Interviewer: The target is a bacterial glutaredoxin domain-containing protein, and the binder is a nanobody directed at a patch of its loops and helical surface.

The target sequence is: MVYLLFTYPNCPNCESLKDSLSSRGIEYEELDLTRKESRQRIREFLQVLKRDESGGIILPTLIIKEGEEVKAVLNSREEFEQWWPSKE

The starting nanobody is: QVQLVESGGGLVQAGGSLRLSCAASGYTYDIFVIGWFRQAPGKEREGVAAMFLRIDKTLYADSVKGRFTISRDKGKNTVYLQMDSLKPEDTATYYCAAEVLSPYEDDYIQWGQGTQVTVSS

Modelled complex:
């Protein structure tokens, strides 16, 4: 399983989600969206990203994938912790 | 789609000021980053200033820090570049550009037509 976490600076929700991942010993790639490389990377997932009522992508976004298959798209610690027991 | 139209260029003496505008239309909520690039004759296009609309962050090229300010009208789809203390080295065509995070856009960077800024000594 590959964990990709899209973040931005000064984001309490990003830090909370990182804490949950780290407490479980999960290695993840952090992708700070102020970097061009990270914005290029998130484009691979544009079809599956969740968006708010205004149409903007919801951040942070945790992509969990196996090979090319996206297994989960999660936007908070709460969503990740709800997903974790049922991970397949 | 997003369309960008620049305005506000012109001829100004060194030490002077200009304010560029970039009017955006279309599906502007897909814009993640919007900003300004410039290109002088015989040189590569370079970034000048950028604004991250979702995360309230701005970036500036070192050569313009303290002299140029990027801003936007909240509630309007217009981004501005205030250029103060202009130097002959700032002479260039200035382009507005937007990075768009839409699953339906083939070209994820949208460009304006450009506006000329000429700074005379």
């Amino acid at each position: 399983m590959v964990y990709l976490l899209f973040t931005y600076p000064n984001c309490p929700n990003c830090e909370s989600l990182k804490d949950s991942l780290s407490s479980r010993g999960i290695e993840y790639e952090e992708l700070d969206l102020t970097r061009k490389e990270s914005r290029q990377r998130i484009r691979e997932f544009l079809q599956v990203l969740k968006r708010d009522e205004s149409g903007g992508i919801i951040l942070p976004t945790l992509i969990i994938k196996e090979g090319e298959e996206v297994k989960a798209v999660l936007n908070s610690r709460e969503e990740f912790e709800q997903w974790w027991p049922s991970k397949e | 789609q997003v369309q960008l139209v620049e305005s506000g260029g012109g001829l100004v003496q060194a030490g002077g000021s200009l304010r560029l505008s970039c009017a955006a239309s279309g599906y502007t909520y897909d814009i993640f980053v919007i900003g300004w690039f410039r290109q002088a004759p015989g040189k590569e296009r370079e970034g000048v200033a950028a604004m991250f609309l979702r995360i309230d962050k701005t970036l500036y090229a070192d050569s313009v820090k303290g002299r140029f300010t990027i801003s936007r009208d909240k509630g309007k789809n217009t981004v501005y570049l205030q250029m103060d203390s202009l130097k002959p080295e700032d002479t260039a065509t200035y382009y507005c550009a937007a990075e768009v995070l839409s699953p339906y856009e083939d070209d994820y960077i949208q460009w304006g037509q450009g506006t000329q800024v000429t700074v005379s000594s």

What does the site look like?

Designer: The target's loops supply Tyr8, Pro9, Leu33, Thr34 and much of the stretch from Arg51 to Leu59. Its helical part includes Arg39, Ile42, Arg43, Leu46 and Gln47. Numbering is sequential along each chain, not an antibody scheme. All structures and binding effects here are computed, not measured.

Interviewer: Does Phe32Ser + Glu99Lys strengthen the nanobody's binding?

Designer: No, predicted binding is far weaker, and no reliable pose emerges. In the parent sequence, meaning the best design so far, Phe32 in CDR1 rests against target Leu33, Arg39 and Leu59, while Glu99 in CDR3 forms a salt bridge with that arginine. Removing the ring and reversing the charge could both hurt.

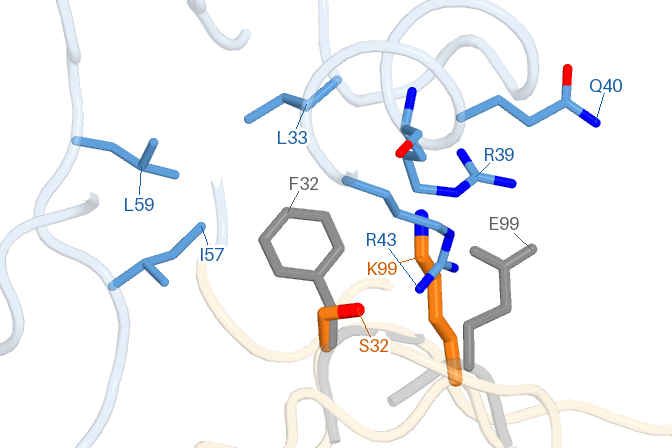
Phe32Ser + Glu99Lys is overlaid on the parent pose, with old side chains gray, new ones orange, and target residues, including Leu33, Arg39 and Leu59, blue. Only one of the repeated predictions is pictured each time, with dashes for its possible hydrogen bonds; the text goes by what most predictions agree on, which may be fewer bonds.

Interviewer: Could Ile55Phe + Ser102Gly + Tyr108Trp boost binding?

Designer: Yes, a boost is predicted, and this candidate becomes the parent sequence. In CDR2, Phe55 keeps isoleucine's contact with target Tyr8 and adds Pro9 and Thr34. In CDR3, the Gly102 backbone hydrogen-bonds to target Arg51, and Trp108 covers target Gln40 as well as Arg43. Together these apparently outweigh losses that include binder Asp30's salt bridge to Arg51.

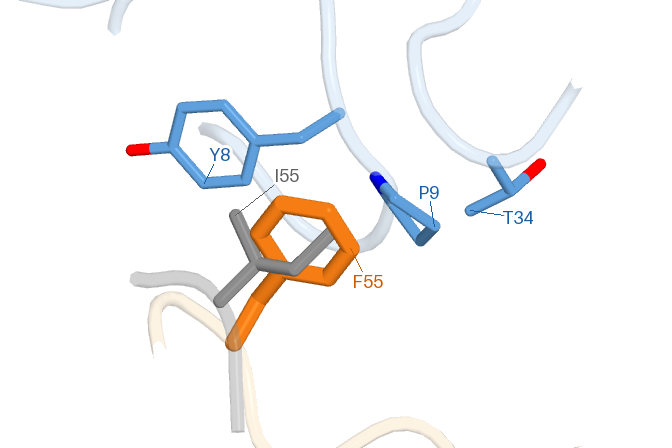
Ile55Phe is shown beside target Tyr8, Pro9 and Thr34.

Interviewer: Assess whether Phe32Tyr + Lys57Asn + Tyr104Ile damages binding.

Designer: It does; modelled binding suffers badly. Tyr32 hydrogen-bonds to the backbone of target Ile57 but gives up phenylalanine's packing, so the hydroxyl may draw the ring out of place. Binder positions 57 and 104 make little or no contact before or after.

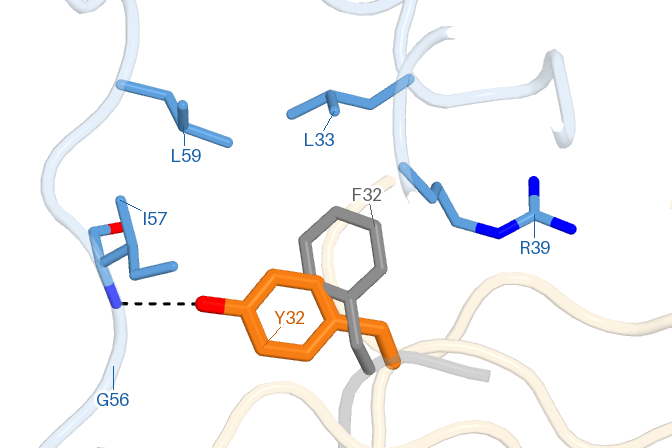
Phe32Tyr is shown with target Leu33, Arg39, Ile57 and Leu59.

Interviewer: What is the expected effect of Asp30Gln + Lys57Tyr + Pro103Ala?

Designer: It is expected to enhance binding, and all three mutations carry forward. Gln30 makes no lasting contact but removes a negative charge near target Asp52, plausibly easing repulsion. Tyr57 lies against target Pro9 and Thr34, where lysine only grazed Thr34, and Ala103 stays marginal. Binder Arg54 also gains a salt bridge to Asp52.

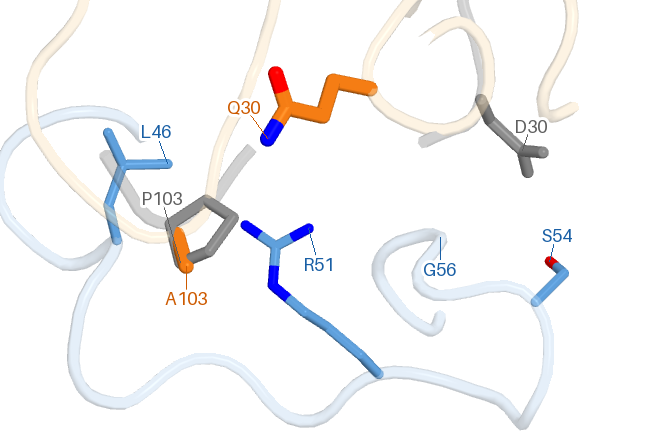
Pro103Ala and Asp30Gln appear with target Leu46, Arg51, Ser54 and Gly56.

Interviewer: Does Phe32Lys + Ala103Glu strengthen binding?

Designer: No, predicted binding gets much weaker. There is no dependable pose to inspect, but lysine would replace a well-packed ring with a positive charge beside target Arg39. Glu103, replacing a lightly engaged alanine, may contribute too.

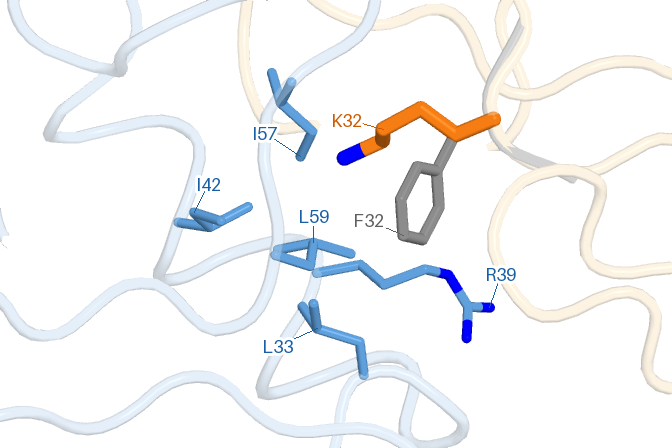
Phe32Lys is overlaid on the parent pose near target Leu33, Arg39 and Leu59.

Interviewer: Could Arg54Tyr + Leu101Ala boost binding?

Designer: No, a sharp reduction is predicted, and the pose shifts. Tyr54 loses arginine's salt bridge to target Asp52 and its hydrogen bond to the target's Ile57 backbone. Ala101 seems too short to replace leucine against target Ile42, Arg43 and Leu46.

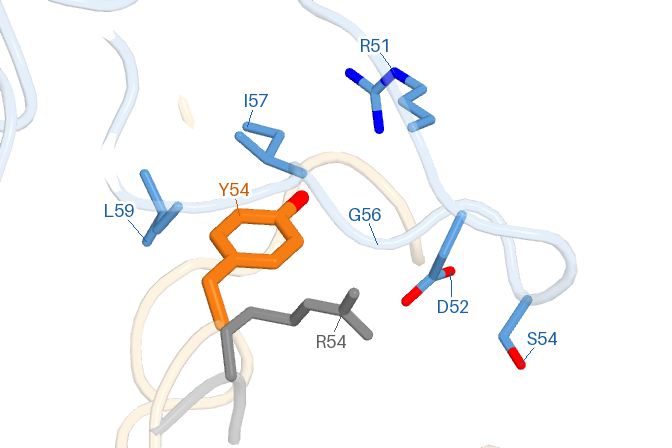
Arg54Tyr is shown near target Asp52, Gly56 and Ile57.

Interviewer: Assess whether Val33Ile + Phe55Pro + Ala103Pro damages binding.

Designer: It does, severely, in the prediction. Phe55 spans target Tyr8, Pro9, Leu33, Thr34 and Leu59, whereas proline keeps only Tyr8, a plausible cost. Ile33 meets target Arg39 as valine did, and Pro103 finds no stable partner.

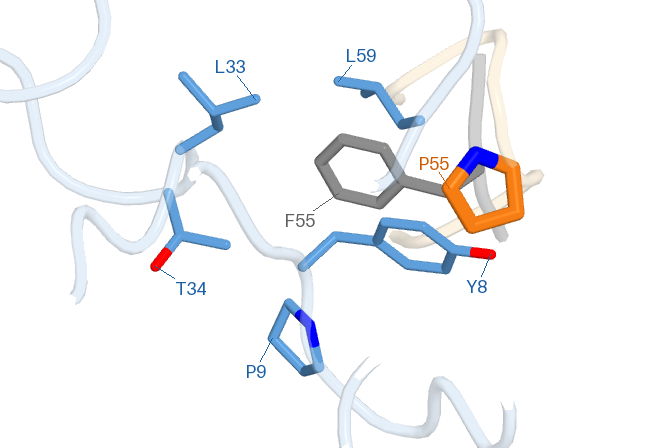
Phe55Pro appears with target Tyr8, Pro9, Leu33, Thr34 and Leu59.

Interviewer: What should we expect from Tyr57Lys + Ala103Pro?

Designer: It is expected to diminish binding. Pro103 now leans on target Arg51, but Lys57 gives up the ring's packing against target Pro9 and Thr34, and binder Arg54 loses its salt bridge. Those losses probably dominate.

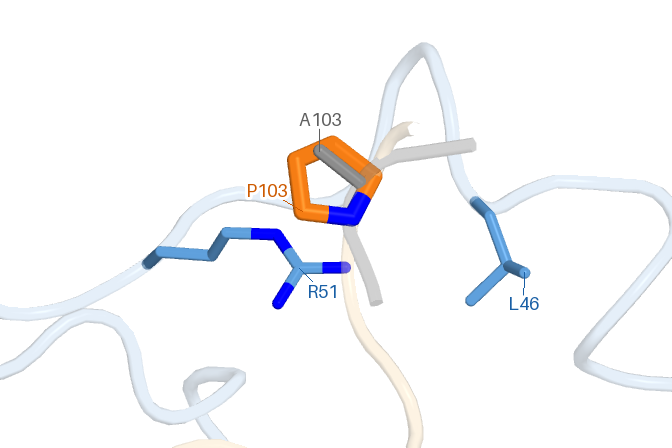
Ala103Pro is shown beside target Leu46 and Arg51.

Interviewer: Does Ala103Pro + Trp108His strengthen binding?

Designer: No, predicted binding stays about the same, so the parent sequence stands. Histidine keeps target Arg43 but loses tryptophan's reach to Lys36, Arg39 and Gln40, while Pro103 meets target Arg51. The changes may cancel, or each may matter little.

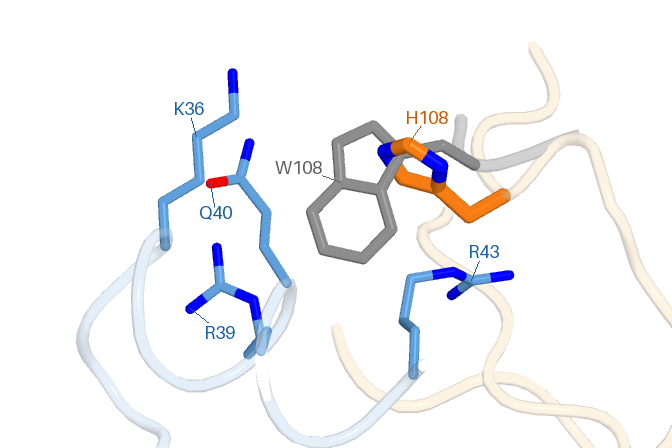
Trp108His appears with target Lys36, Arg39, Gln40 and Arg43.

Interviewer: Could Phe32Trp + Leu101Ile + Trp108Leu boost binding?

Designer: No, it is predicted to reduce binding. Trp32 retains most of phenylalanine's contacts. Ile101 loses target Ile42, Arg43 and the backbone hydrogen bond to Arg51, while Leu108 keeps only Arg43. All three remain hydrophobic, which suggests that shape matters too.

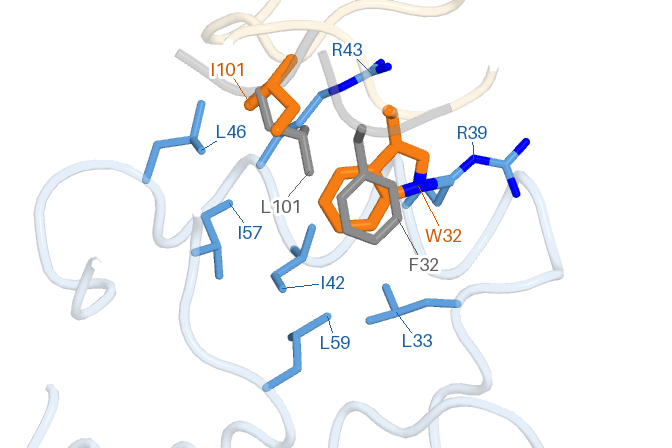
Phe32Trp and Leu101Ile are shown with target Leu33, Arg39, Ile42 and Leu46.

Interviewer: Assess whether Tyr29Asn + Phe55Tyr + Ala103Leu damages binding.

Designer: It does; computed binding falls steeply. Tyr55 holds target Tyr8 and Leu59 but loses Pro9, Leu33 and Thr34, perhaps because its hydroxyl fits poorly. In CDR1, Asn29 trades target Gly55 for Ser54, while in CDR3 Leu103 reaches target Gln47.

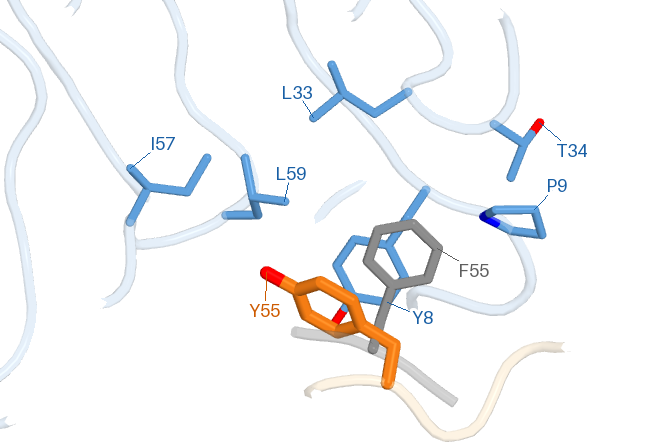
Phe55Tyr is shown among target Tyr8, Pro9, Thr34 and Leu59.

Interviewer: What is the expected effect of Phe55Val + Ala103Trp + Glu105Ile?

Designer: It is expected to diminish binding greatly. The small Val55 reaches only target Tyr8. Trp103 settles against target Arg51 and the Ile105 backbone hydrogen-bonds to target Arg43, but these gains apparently cannot compensate.

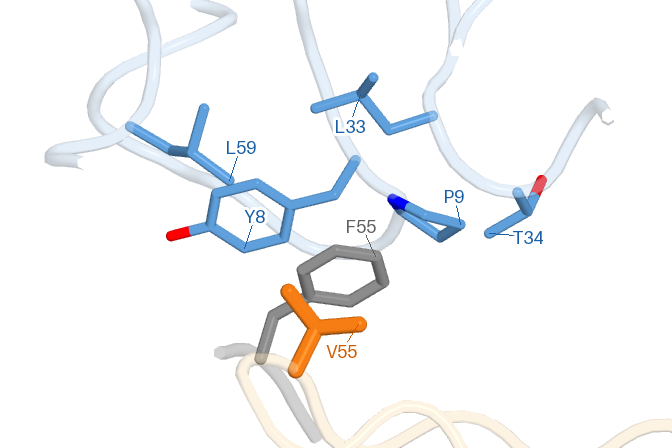
Phe55Val appears beside target Tyr8, Pro9, Thr34 and Leu59.

Interviewer: Does Phe52Ile + Arg54Pro strengthen binding?

Designer: No, modelled binding is far weaker. In CDR2, Ile52 keeps target Thr34 but loses Arg39. Pro54 forfeits both the salt bridge and the hydrogen bond, and its rigid backbone might also distort the loop.

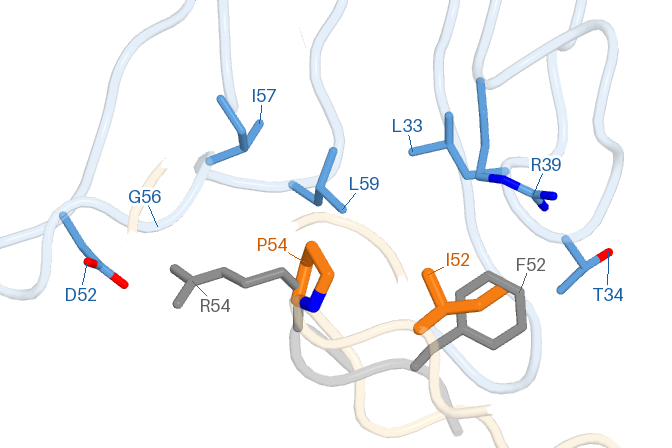
Phe52Ile + Arg54Pro is shown with target Thr34, Arg39, Asp52 and Ile57.

Interviewer: Could Tyr29Asn + Phe55Trp + Leu101Phe boost binding?

Designer: No, a large reduction is predicted. Phe101 adds target Arg39 and Ile57 to leucine's contacts, but Trp55 keeps only target Tyr8 and Leu59, Asn29 again moves to target Ser54, and binder Arg54 loses its salt bridge. Extra bulk may disturb the fit elsewhere.

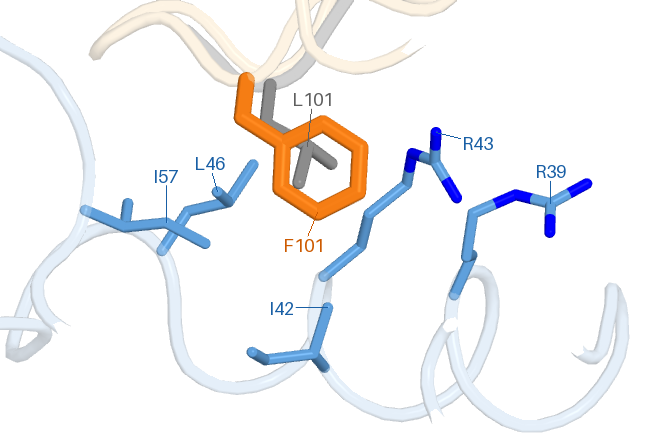
Leu101Phe appears with target Arg39, Ile42, Arg43, Leu46 and Ile57.

Interviewer: Assess whether Phe32Leu + Glu99Phe + Gly102Gln damages binding.

Designer: It does; predicted binding suffers heavily. Leu32 retains only target Arg39, and Phe99 lies against that arginine without being able to pair with its charge. Gln102 hardly engages, and binder Leu101 loses its backbone hydrogen bond. Any of these could contribute.

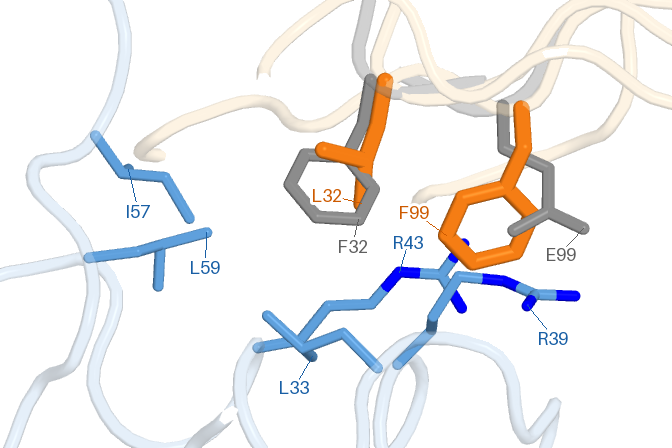
Phe32Leu and Glu99Phe are shown near target Leu33, Arg39, Arg43 and Leu59.

Interviewer: What should we expect from Val100Ile + Ala103Pro?

Designer: This candidate is expected to enhance binding and becomes the parent sequence. Pro103 rests on target Arg51, and binder Gln30 gains a backbone-to-backbone hydrogen bond with target Ser54. Yet Ile100 loses valine's backbone bond to target Arg43 and has no persistent contact, and Pro103 also appears in candidates that do not improve. The contacts don't fully explain this gain.

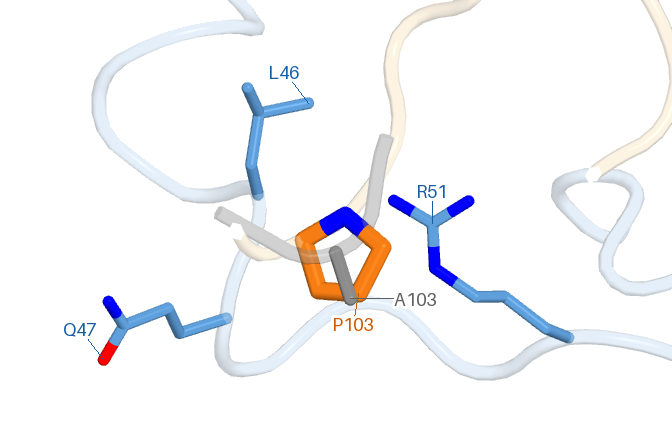
Ala103Pro appears beside target Leu46, Gln47 and Arg51.

Interviewer: Does Gln30Ser + Phe55Ile + Trp108His strengthen binding?

Designer: No, predicted binding gets weaker. Ser30 loses the bond to target Ser54, Ile55 retreats to target Tyr8 alone, and His108 only brushes target Arg43. The smaller side chains seem to leave the site less well covered.

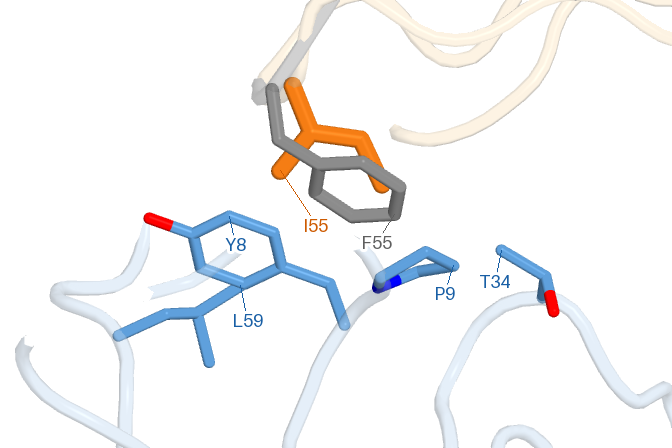
Phe55Ile is shown with target Tyr8, Pro9, Thr34 and Leu59.

Interviewer: Which design comes out best overall?

Designer: The one carrying Asp30Gln + Ile55Phe + Lys57Tyr + Val100Ile + Ser102Gly + Tyr108Trp, with position 103 back to proline. It is predicted to bind far better than the starting nanobody, with a confidently modelled interface.

Its sequence is: QVQLVESGGGLVQAGGSLRLSCAASGYTYQIFVIGWFRQAPGKEREGVAAMFLRFDYTLYADSVKGRFTISRDKGKNTVYLQMDSLKPEDTATYYCAAEILGPYEDDWIQWGQGTQVTVSS

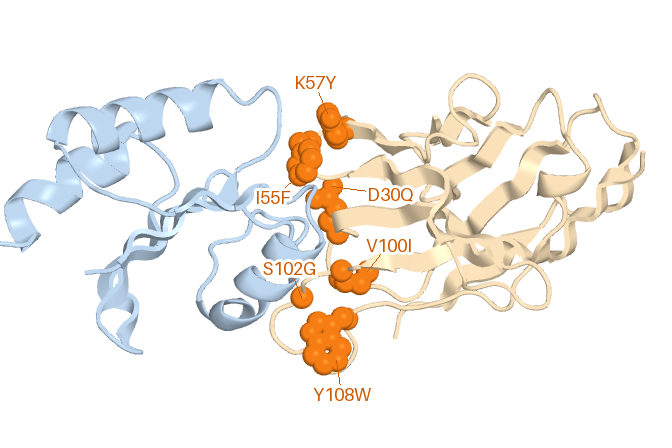
The final complex shows the target in pale blue and the binder in pale orange, with side chains that differ from the start as orange spheres.

Interviewer: What does this target want from a binder?

Designer: The predictions favor well-fitted aromatic rings: Phe32 against target Leu33, Arg39 and Leu59, Phe52 against target Thr34 and Arg39, and Phe55 with Tyr57 around target Pro9 and Thr34. They also favor complementary charges, with binder Arg54, Glu99 and Glu105 pairing with target Asp52, Arg39 and Arg43 respectively. Binder Leu101 supplies hydrophobic contact with target Leu46 and a backbone bond to Arg51, while position 30 appears better uncharged.

Because the mutations come in groups, each preference is an inference. Positions 103 and 108 seem to allow some variation. The predictions argue against breaking the salt bridges at binder positions 54 and 99, reshaping Leu101, or replacing Phe32 or Phe55, even with another aromatic residue.